# Fitting a nanobody to a STAS domain

How does a binder grip a helical surface that mixes greasy side chains with polar ones? It must cover the nonpolar atoms without leaving buried polar groups unpartnered. Here a nanobody faces that problem on a Streptomyces STAS domain-containing protein. All structures and binding outcomes below are computed, not measured.

Target sequence: MPHADGLRVNMIADCDACAVVRVSGALDHAGEQFFRTTMGGHVDAGYRYVVLDCSALVYCNSRGLNCLLGLHWLLSRRRGRLLLACVGRRVLWMLEHTGSKEVLAVFPTVTRALASLPVAHRPTWPPPHPVSAGPGA

Starting nanobody: QVQLVESGGGLVQPGGSLRLSCAASRSISDFFMMGWYRQAPGKERESVASHYYGVGSFYADSVKGRFTISRDNAKNTVYLQMNSLKPEDTAVYYCTTVRRENLERSWGQGTQVTVSS

Computed backbone of the complex, before any changes:
């Protein structure tokens, strides 16, 4: 099921330095280039803090984990942070089992992830208007 | 199954250096991750340095700038260069790996590092 749905990556809130981005579907070999390109663009645009809303991320394999670790690396070089929110049980198990949870910051909710940032870097949450779902990759 | 053998631990004075080695029974290219953890008496085991193949290396804040993880693929060995050692670095250091194909984690037996005058 996750491999058949593809990957969607949608910004659902932002401010000057922080983006909240929803990741939906499967993060694997098929979605990895789209993920890297899309998120790389956000980092190049100046977002230093990225909250990934993982509530709809139903599948992630070792290539997907590499994507998350790669994004963390990129943000860390810019003195930013990657924050994972709403990670499902299966993906959380993978993060724990691989030791990746000791590198990647994980939060139960987007609200809790944003609370770990200085107030100046917190976008309005929830957003005042619903964000349209974009086409998946 | 992966066998991991650590070496290079010992007693060193503050400000000194040590190089830990971890020889693996499988090709390093088979791993998703190789890294070093440490455990001081009465404390939980903590990550020190991790290398994620194809991505890069990550370090605990307490060791950044002082410790460097590296590897020698021909020898199937990963290293931890530890410089500017402090008494707080005293611990048993464990090598660990996660296999790429099945995400199986393996641990070495550990090597003692003691930093004291």
């Amino acid at each position: 099921m996750p491999h058949a749905d593809g990957l969607r990556v949608n910004m659902i809130a932002d401010c000057d330095a922080c983006a909240v981005v929803r990741v939906s579907g499967a993060l694997d070999h098929a979605g990895e280039q789209f993920f890297r390109t899309t998120m790389g663009g956000h980092v190049d645009a100046g977002y230093r803090y990225v909250v990934l809303d993982c509530s709809a991320l139903v599948y992630c394999n070792s290539r997907g984990l590499n994507c998350l670790l790669g994004l963390h690396w990129l943000l860390s070089r810019r003195r930013g942070r990657l924050l994972l929110a709403c990670v499902g049980r299966r993906v959380l198990w993978m993060l724990e089992h691989t030791g990746s949870k000791e590198v990647l910051a994980v939060f139960p909710t987007v609200t809790r992830a944003l609370a770990s940032l200085p107030v100046a870097h917190r976008p309005t949450w929830p957003p005042p208007h619903p964000v349209s779902a974009g086409p998946g990759a | 199954q992966v066998q991991l053998v650590e070496s290079g631990g010992g007693l060193v004075q503050p400000g000194g250096s040590l190089r830990l080695s971890c020889a693996a029974s499988r090709s390093i290219s088979d791993f998703f991750m190789m890294g070093w953890y440490r455990q001081a008496p009465g404390k939980e085991r903590e990550s020190v340095a991790s290398h994620y193949y194809g991505v890069g290396s990550f370090y605990a804040d307490s060791v950044k700038g002082r410790f460097t993880i590296s590897r020698d693929n021909a020898k199937n060995t990963v290293y931890l260069q530890m410089n500017s050692l402090k008494p707080e670095d005293t611990a048993v250091y464990y090598c660990t790996t996660v296999r790429r194909e099945n995400l199986e984690r393996s641990w070495g037996q550990g090597t003692q590092v003691t930093v004291s005058s």

Numbering is sequential along each chain, not by an antibody scheme. Substitutions are always in the binder, and each variant is compared with the parent sequence, the best design so far.

## Y52T + R100S

Is the Y52T + R100S variant better, worse or tied? Far worse, by prediction. CDR2's Tyr52 rests on target Leu69, while CDR3's Arg100 only grazes target Ser62. With both shortened, no reliable complex forms, and either change could be responsible.

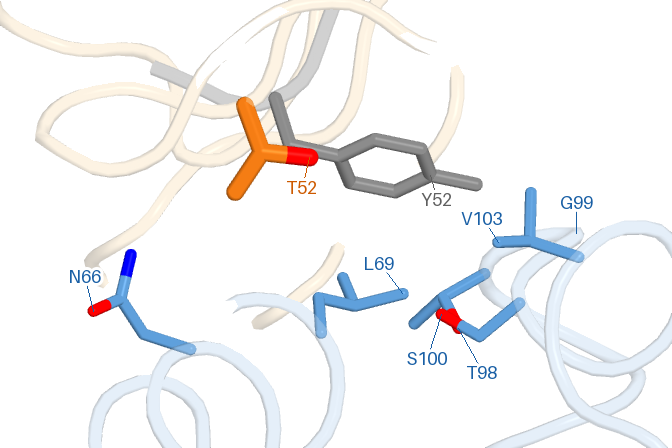
Y52T near target Leu69 and Thr98, with the old side chain gray, the new one orange and target residues blue. In every panel, a dashed line is a polar contact in that particular model; the text follows the consensus of the predictions, so the two can differ.

## L103Q

Does L103Q affect binding? It seems to: predicted binding weakens. CDR3's Leu103 lies against target Met94 and Thr98, its backbone hydrogen-bonding to target His97. Glutamine leaves the placement uncertain, probably because an amide suits this greasy patch poorly.

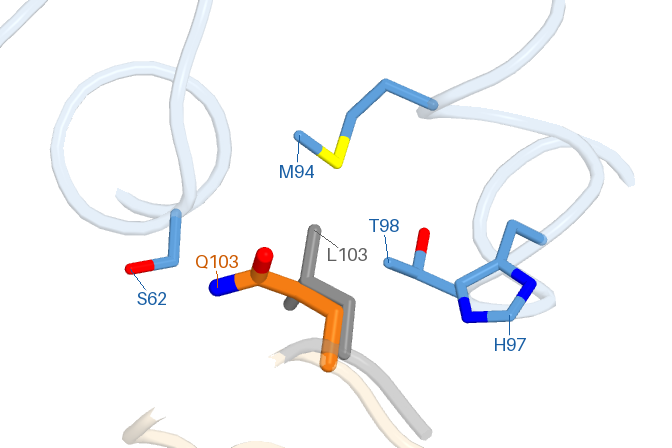
L103Q with target Met94, His97 and Thr98.

## V55T + E104Y

How would a binder carrying V55T + E104Y fare? Likely on par with the parent sequence, which stays. In CDR2, threonine keeps valine's contact with target Leu69 and turns packing on target Asn66 into a hydrogen bond, perhaps merely replacing one with water. CDR3's Glu104 has no steady partner, and tyrosine only brushes target His97.

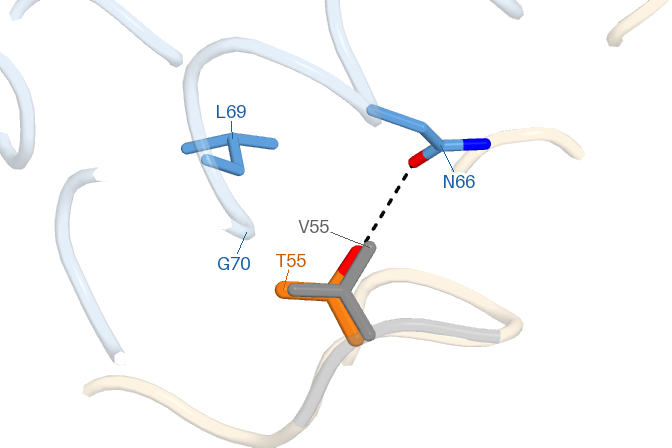
V55T with target Asn66, Leu69 and Gly70.

## Y52W + R105G

Does Y52W + R105G tighten or loosen the modelled complex? It loosens it greatly, leaving no dependable pose. The ring that meets target Leu69 grows, and CDR3 loses the arginine that hydrogen-bonds to the backbone of target His97 and Thr98. This pair alone cannot apportion blame.

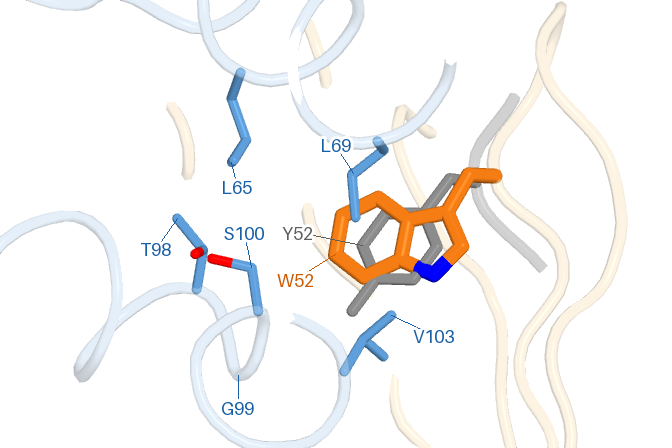
Y52W with target Leu69, Thr98 and Val103.

## Y52D + F58I

Where does Y52D + F58I rank? Far below the parent sequence in predicted binding, with no settled placement. Aspartate replaces the ring beside target Leu69 with a charge, while isoleucine removes the CDR2 ring touching target His72, Trp73 and Val103. Both plausibly cost nonpolar packing.

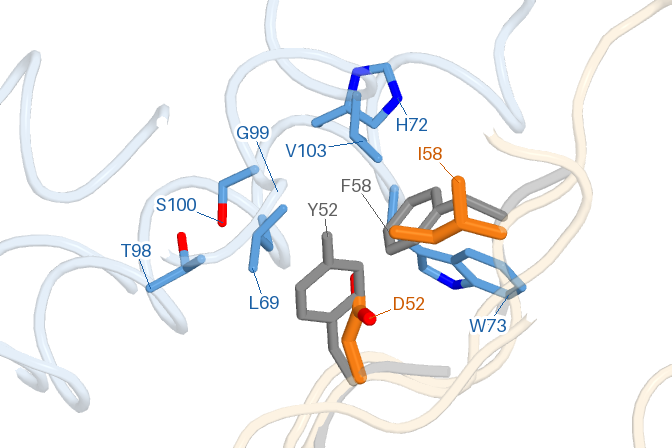
Y52D + F58I laid onto the earlier pose, near target Leu69, Trp73 and Val103.

## Y52T

Does Y52T by itself alter binding? Yes, predicted binding weakens sharply, and the model cannot place the binder reliably. This substitution is therefore sufficient for a collapse like that of Y52T + R100S. Threonine is probably too short to cover target Leu69.

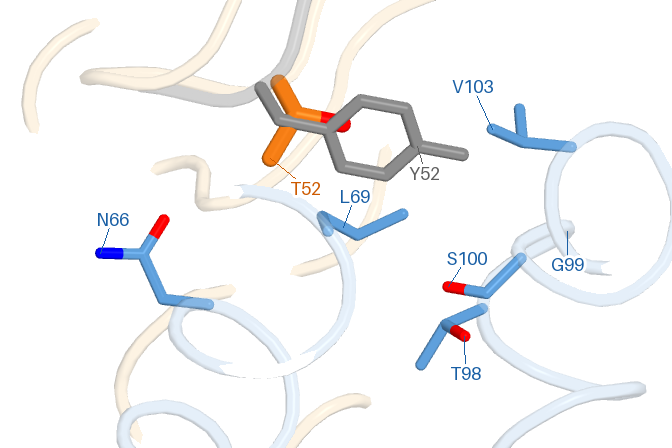
Y52T with target Asn66, Leu69 and Val103.

## Y52W + G54N

How would Y52W + G54N compare with the parent sequence? It is predicted to bind better, and becomes the new parent sequence. Tryptophan keeps target Leu69 and extends to Thr98, Gly99, Ser100 and Val103, although binder Phe32 and Arg105 lose touch with target Thr98. CDR2 position 54 has no steady contact before or after. The broader ring is the likelier cause, though it is not isolated, and its acceptance here casts suspicion on R105G in the earlier pair.

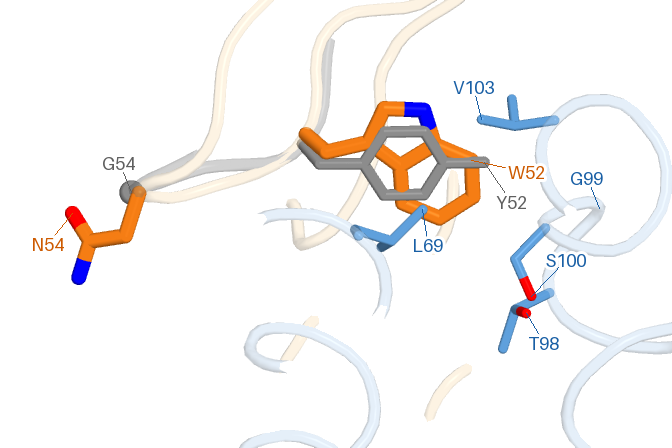
Y52W + G54N near target Leu69, Gly99, Ser100 and Val103.

## S57T + N102S

Is the computed complex tighter or looser with S57T + N102S? Tighter, and both are carried forward. CDR2 position 57 still skims target Trp73, and CDR3 position 102 still lacks a steady partner. Elsewhere, binder Trp52 gains target Trp73 and binder Phe32 gains target Leu69, while binder Phe58 leaves target His72 and Trp73. The benefit may be indirect.

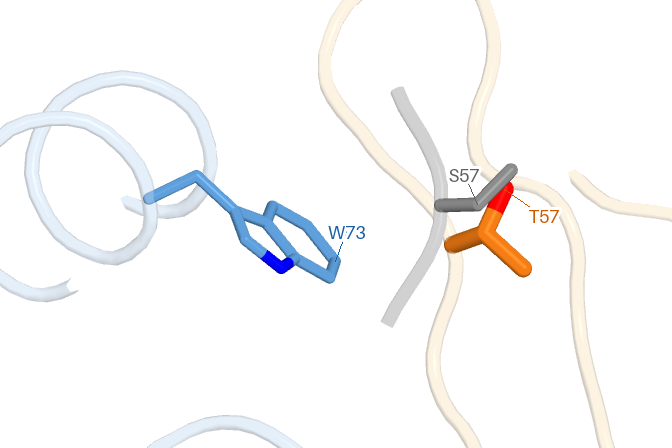
S57T beside target Trp73.

## W52F + T57S

Is W52F + T57S better, worse or tied? A predicted tie, so the parent sequence stays. Phenylalanine gives up target Trp73 but holds Leu69, Gly99, Ser100 and Val103, and serine grazes Trp73 as threonine does. Binder Phe32 picks up target Ser62 and Thr98, possibly compensating.

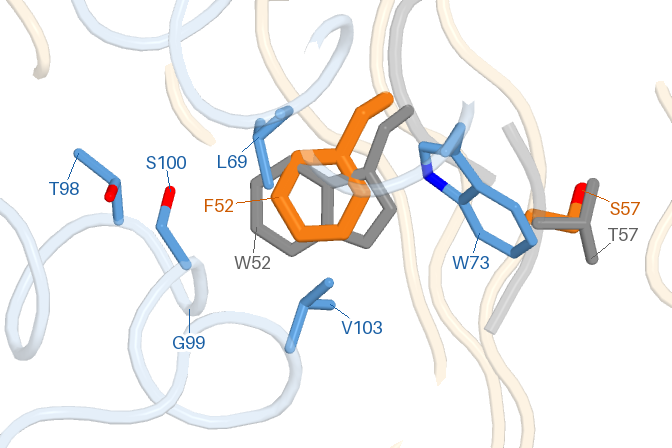
W52F + T57S near target Leu69, Trp73 and Val103.

## F32L

Does F32L make a difference? Apparently so: predicted binding improves, and this variant becomes the parent sequence. CDR1's Phe32 packs against target Leu65, Asn66 and Leu69, whereas leucine only brushes the first two. Reduced contact does not explain the gain, though relief of crowding might.

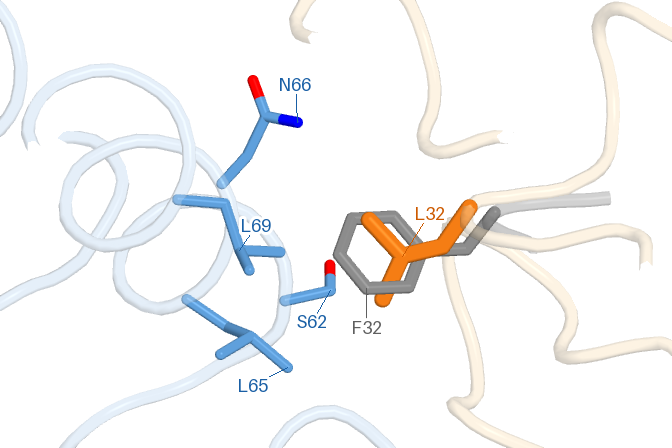
F32L with target Leu65, Asn66 and Leu69.

## W52T + L103S

Were the binder to carry W52T + L103S, how would it do? Likely far worse, with no credible pose. Small hydroxyl side chains replace the tryptophan spanning target Leu69 to Val103 and the leucine on target Met94 and Thr98. Earlier single substitutions suggest that both losses matter.

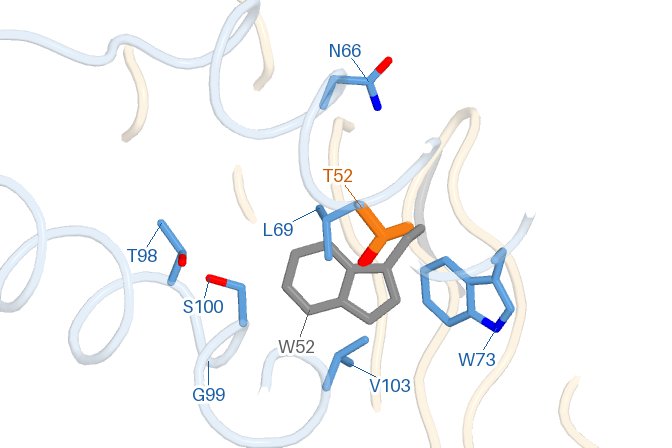
W52T laid onto the earlier pose, near target Leu69, Trp73 and Val103.

## M33R + W52F

Does M33R + W52F tighten or loosen the modelled complex? It loosens it. CDR1's Met33 hardly reaches target Thr98, while arginine forms a salt bridge with target Glu102, which also gains hydrogen bonds from binder Tyr37 and Ser47. Phenylalanine, however, loses target Gly99 and Ser100. The polar gains may not repay the lost packing and displaced water.

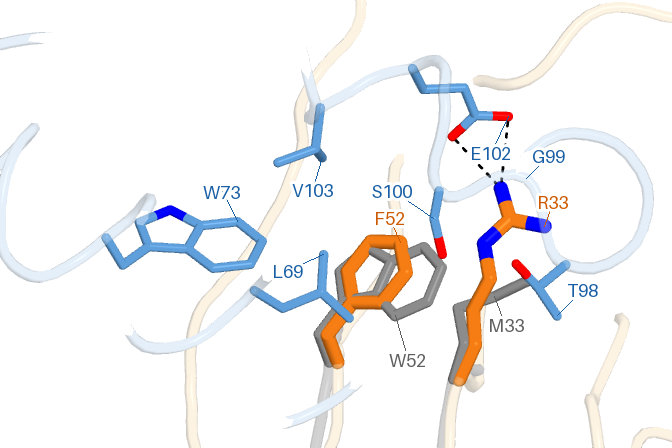
M33R + W52F with target Leu69, Ser100 and Glu102.

## W52F + T57P

Where does W52F + T57P rank? Far lower in predicted binding. Phenylalanine retains only target Leu69 and Ser100, proline still grazes target Trp73, and binder Leu103 slips off target Thr98. Since W52F ties when paired with serine, proline may be distorting CDR2, although the parent sequence has since gained F32L.

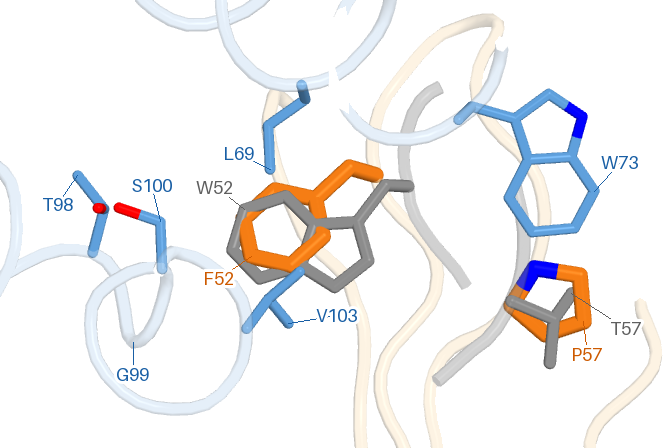
W52F + T57P near target Leu69, Trp73 and Ser100.

## G56D + L103D

Does G56D + L103D change binding? Yes, predicted binding falls steeply, and no stable placement emerges. One aspartate replaces a CDR2 glycine skimming target Trp73, the other the leucine against target Ser62, Met94 and Thr98. Burying charge at either spot could be costly.

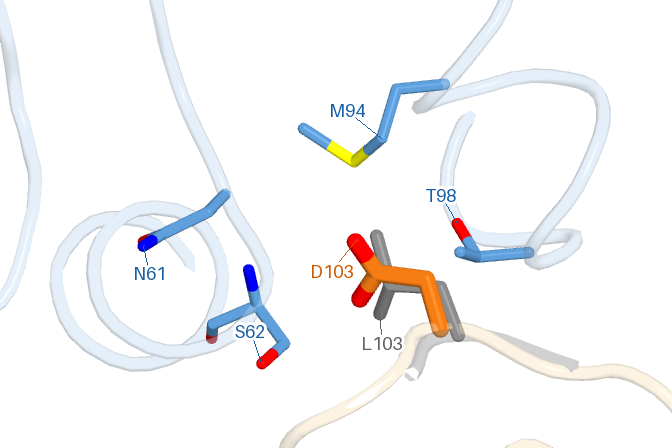
L103D with target Ser62, Met94 and Thr98.

## G56S + V98H

How would a binder with G56S + V98H fare? Likely far worse. CDR3's histidine keeps valine's packing on target Thr98 and adds a hydrogen bond to its backbone, while serine shifts position 56's light contact from target Trp73 to His72 and Val103. Target Glu102 gains hydrogen bonds, but binder Trp52 loses target Trp73, and binder Tyr53 its backbone bond to target Asn66. CDR2 may be pushed out of position.

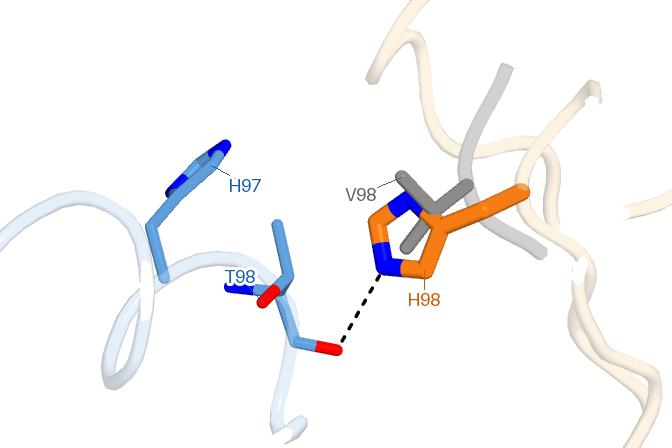
V98H with target His97 and Thr98.

## R100N + E101L

Is the computed complex tighter or looser with R100N + E101L? Much looser. Asparagine preserves arginine's backbone hydrogen bond to target Ser62, which leucine brushes where CDR3's Glu101 has no steady contact. Binder Tyr53 again loses its bond to target Asn66, but the contacts hardly explain so large a drop.

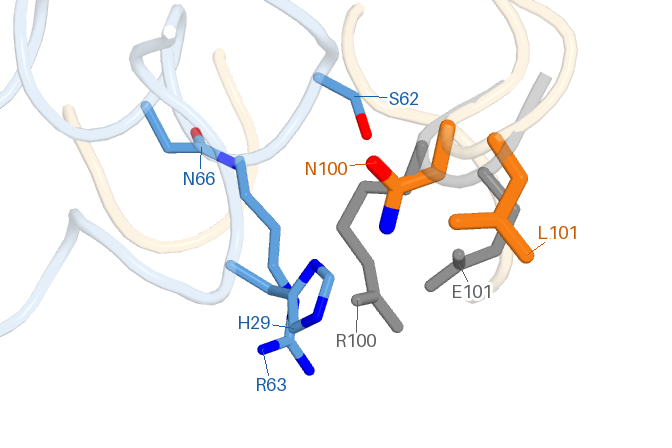
R100N + E101L near target Ser62, Arg63 and Asn66.

## W52F + E104R

Is W52F + E104R better, worse or tied? Worse, by prediction. Phenylalanine loses target Gly99, and arginine gives up glutamate's faint contact with target His97. Binder Tyr53's bond to target Asn66 also disappears, as does binder Val55's packing on target Gly70. Neither substitution can be singled out.

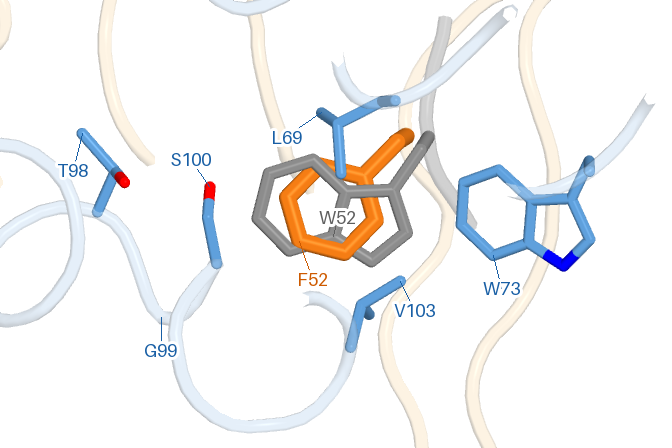
W52F with target Leu69, Trp73, Gly99 and Val103.

## E101T + R105N

Does E101T + R105N affect binding? It seems to: predicted binding weakens greatly, with no trustworthy pose. Binder Glu101 has no steady partner, but binder Arg105 hydrogen-bonds to the backbone of target His97. Asparagine probably cannot reach that far, which echoes the R105G result, though neither change is tested alone.

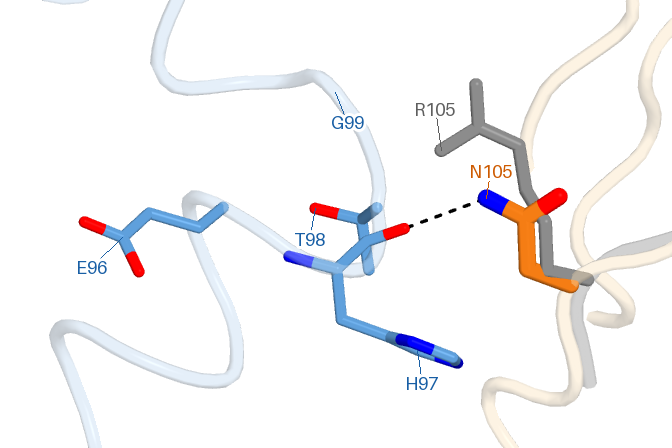
R105N with target Glu96, His97 and Thr98.

## What this target wants

The best design is the F32L variant, which also carries Y52W, G54N, S57T and N102S. It is predicted to bind far better than the start, with a confidently modelled interface.

Final sequence: QVQLVESGGGLVQPGGSLRLSCAASRSISDFLMMGWYRQAPGKERESVASHWYNVGTFYADSVKGRFTISRDNAKNTVYLQMNSLKPEDTAVYYCTTVRRESLERSWGQGTQVTVSS

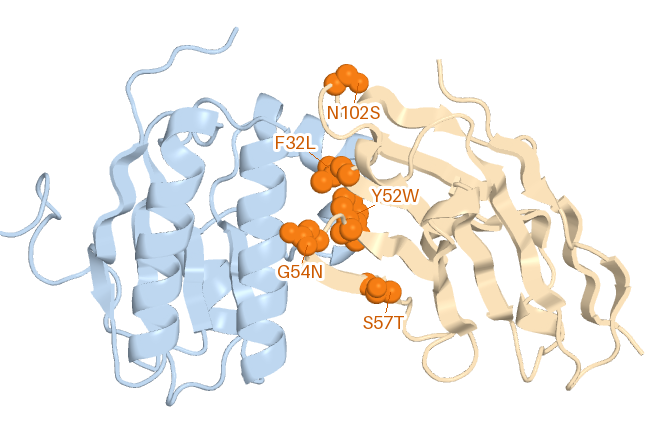
The final complex, target pale blue and binder pale orange, with side chains that differ from the start as orange spheres.

The predictions favor an aromatic ring at binder position 52. Tryptophan covers target Leu69, Trp73, Gly99, Ser100 and Val103, while variants with phenylalanine at best tie. They also favor leucine at binder position 103, over target Met94 and Thr98, and probably arginine at 105, reaching the target His97 backbone. At binder position 32, leucine is preferred to phenylalanine.

Binder Val55, Phe58 and Val98 supply surrounding packing, while the backbones of binder Tyr53 and Arg100 bond to target Asn66 and Ser62.

The predictions argue against small or polar replacements for binder Trp52 and Leu103 and, less certainly, against shortening Arg105, replacing Gly56 or putting proline at 57. Variants that add hydrogen bonds or a salt bridge to target Glu102 while losing Trp52's packing, in part or by replacement, fare worse, so the nonpolar fit appears to come first.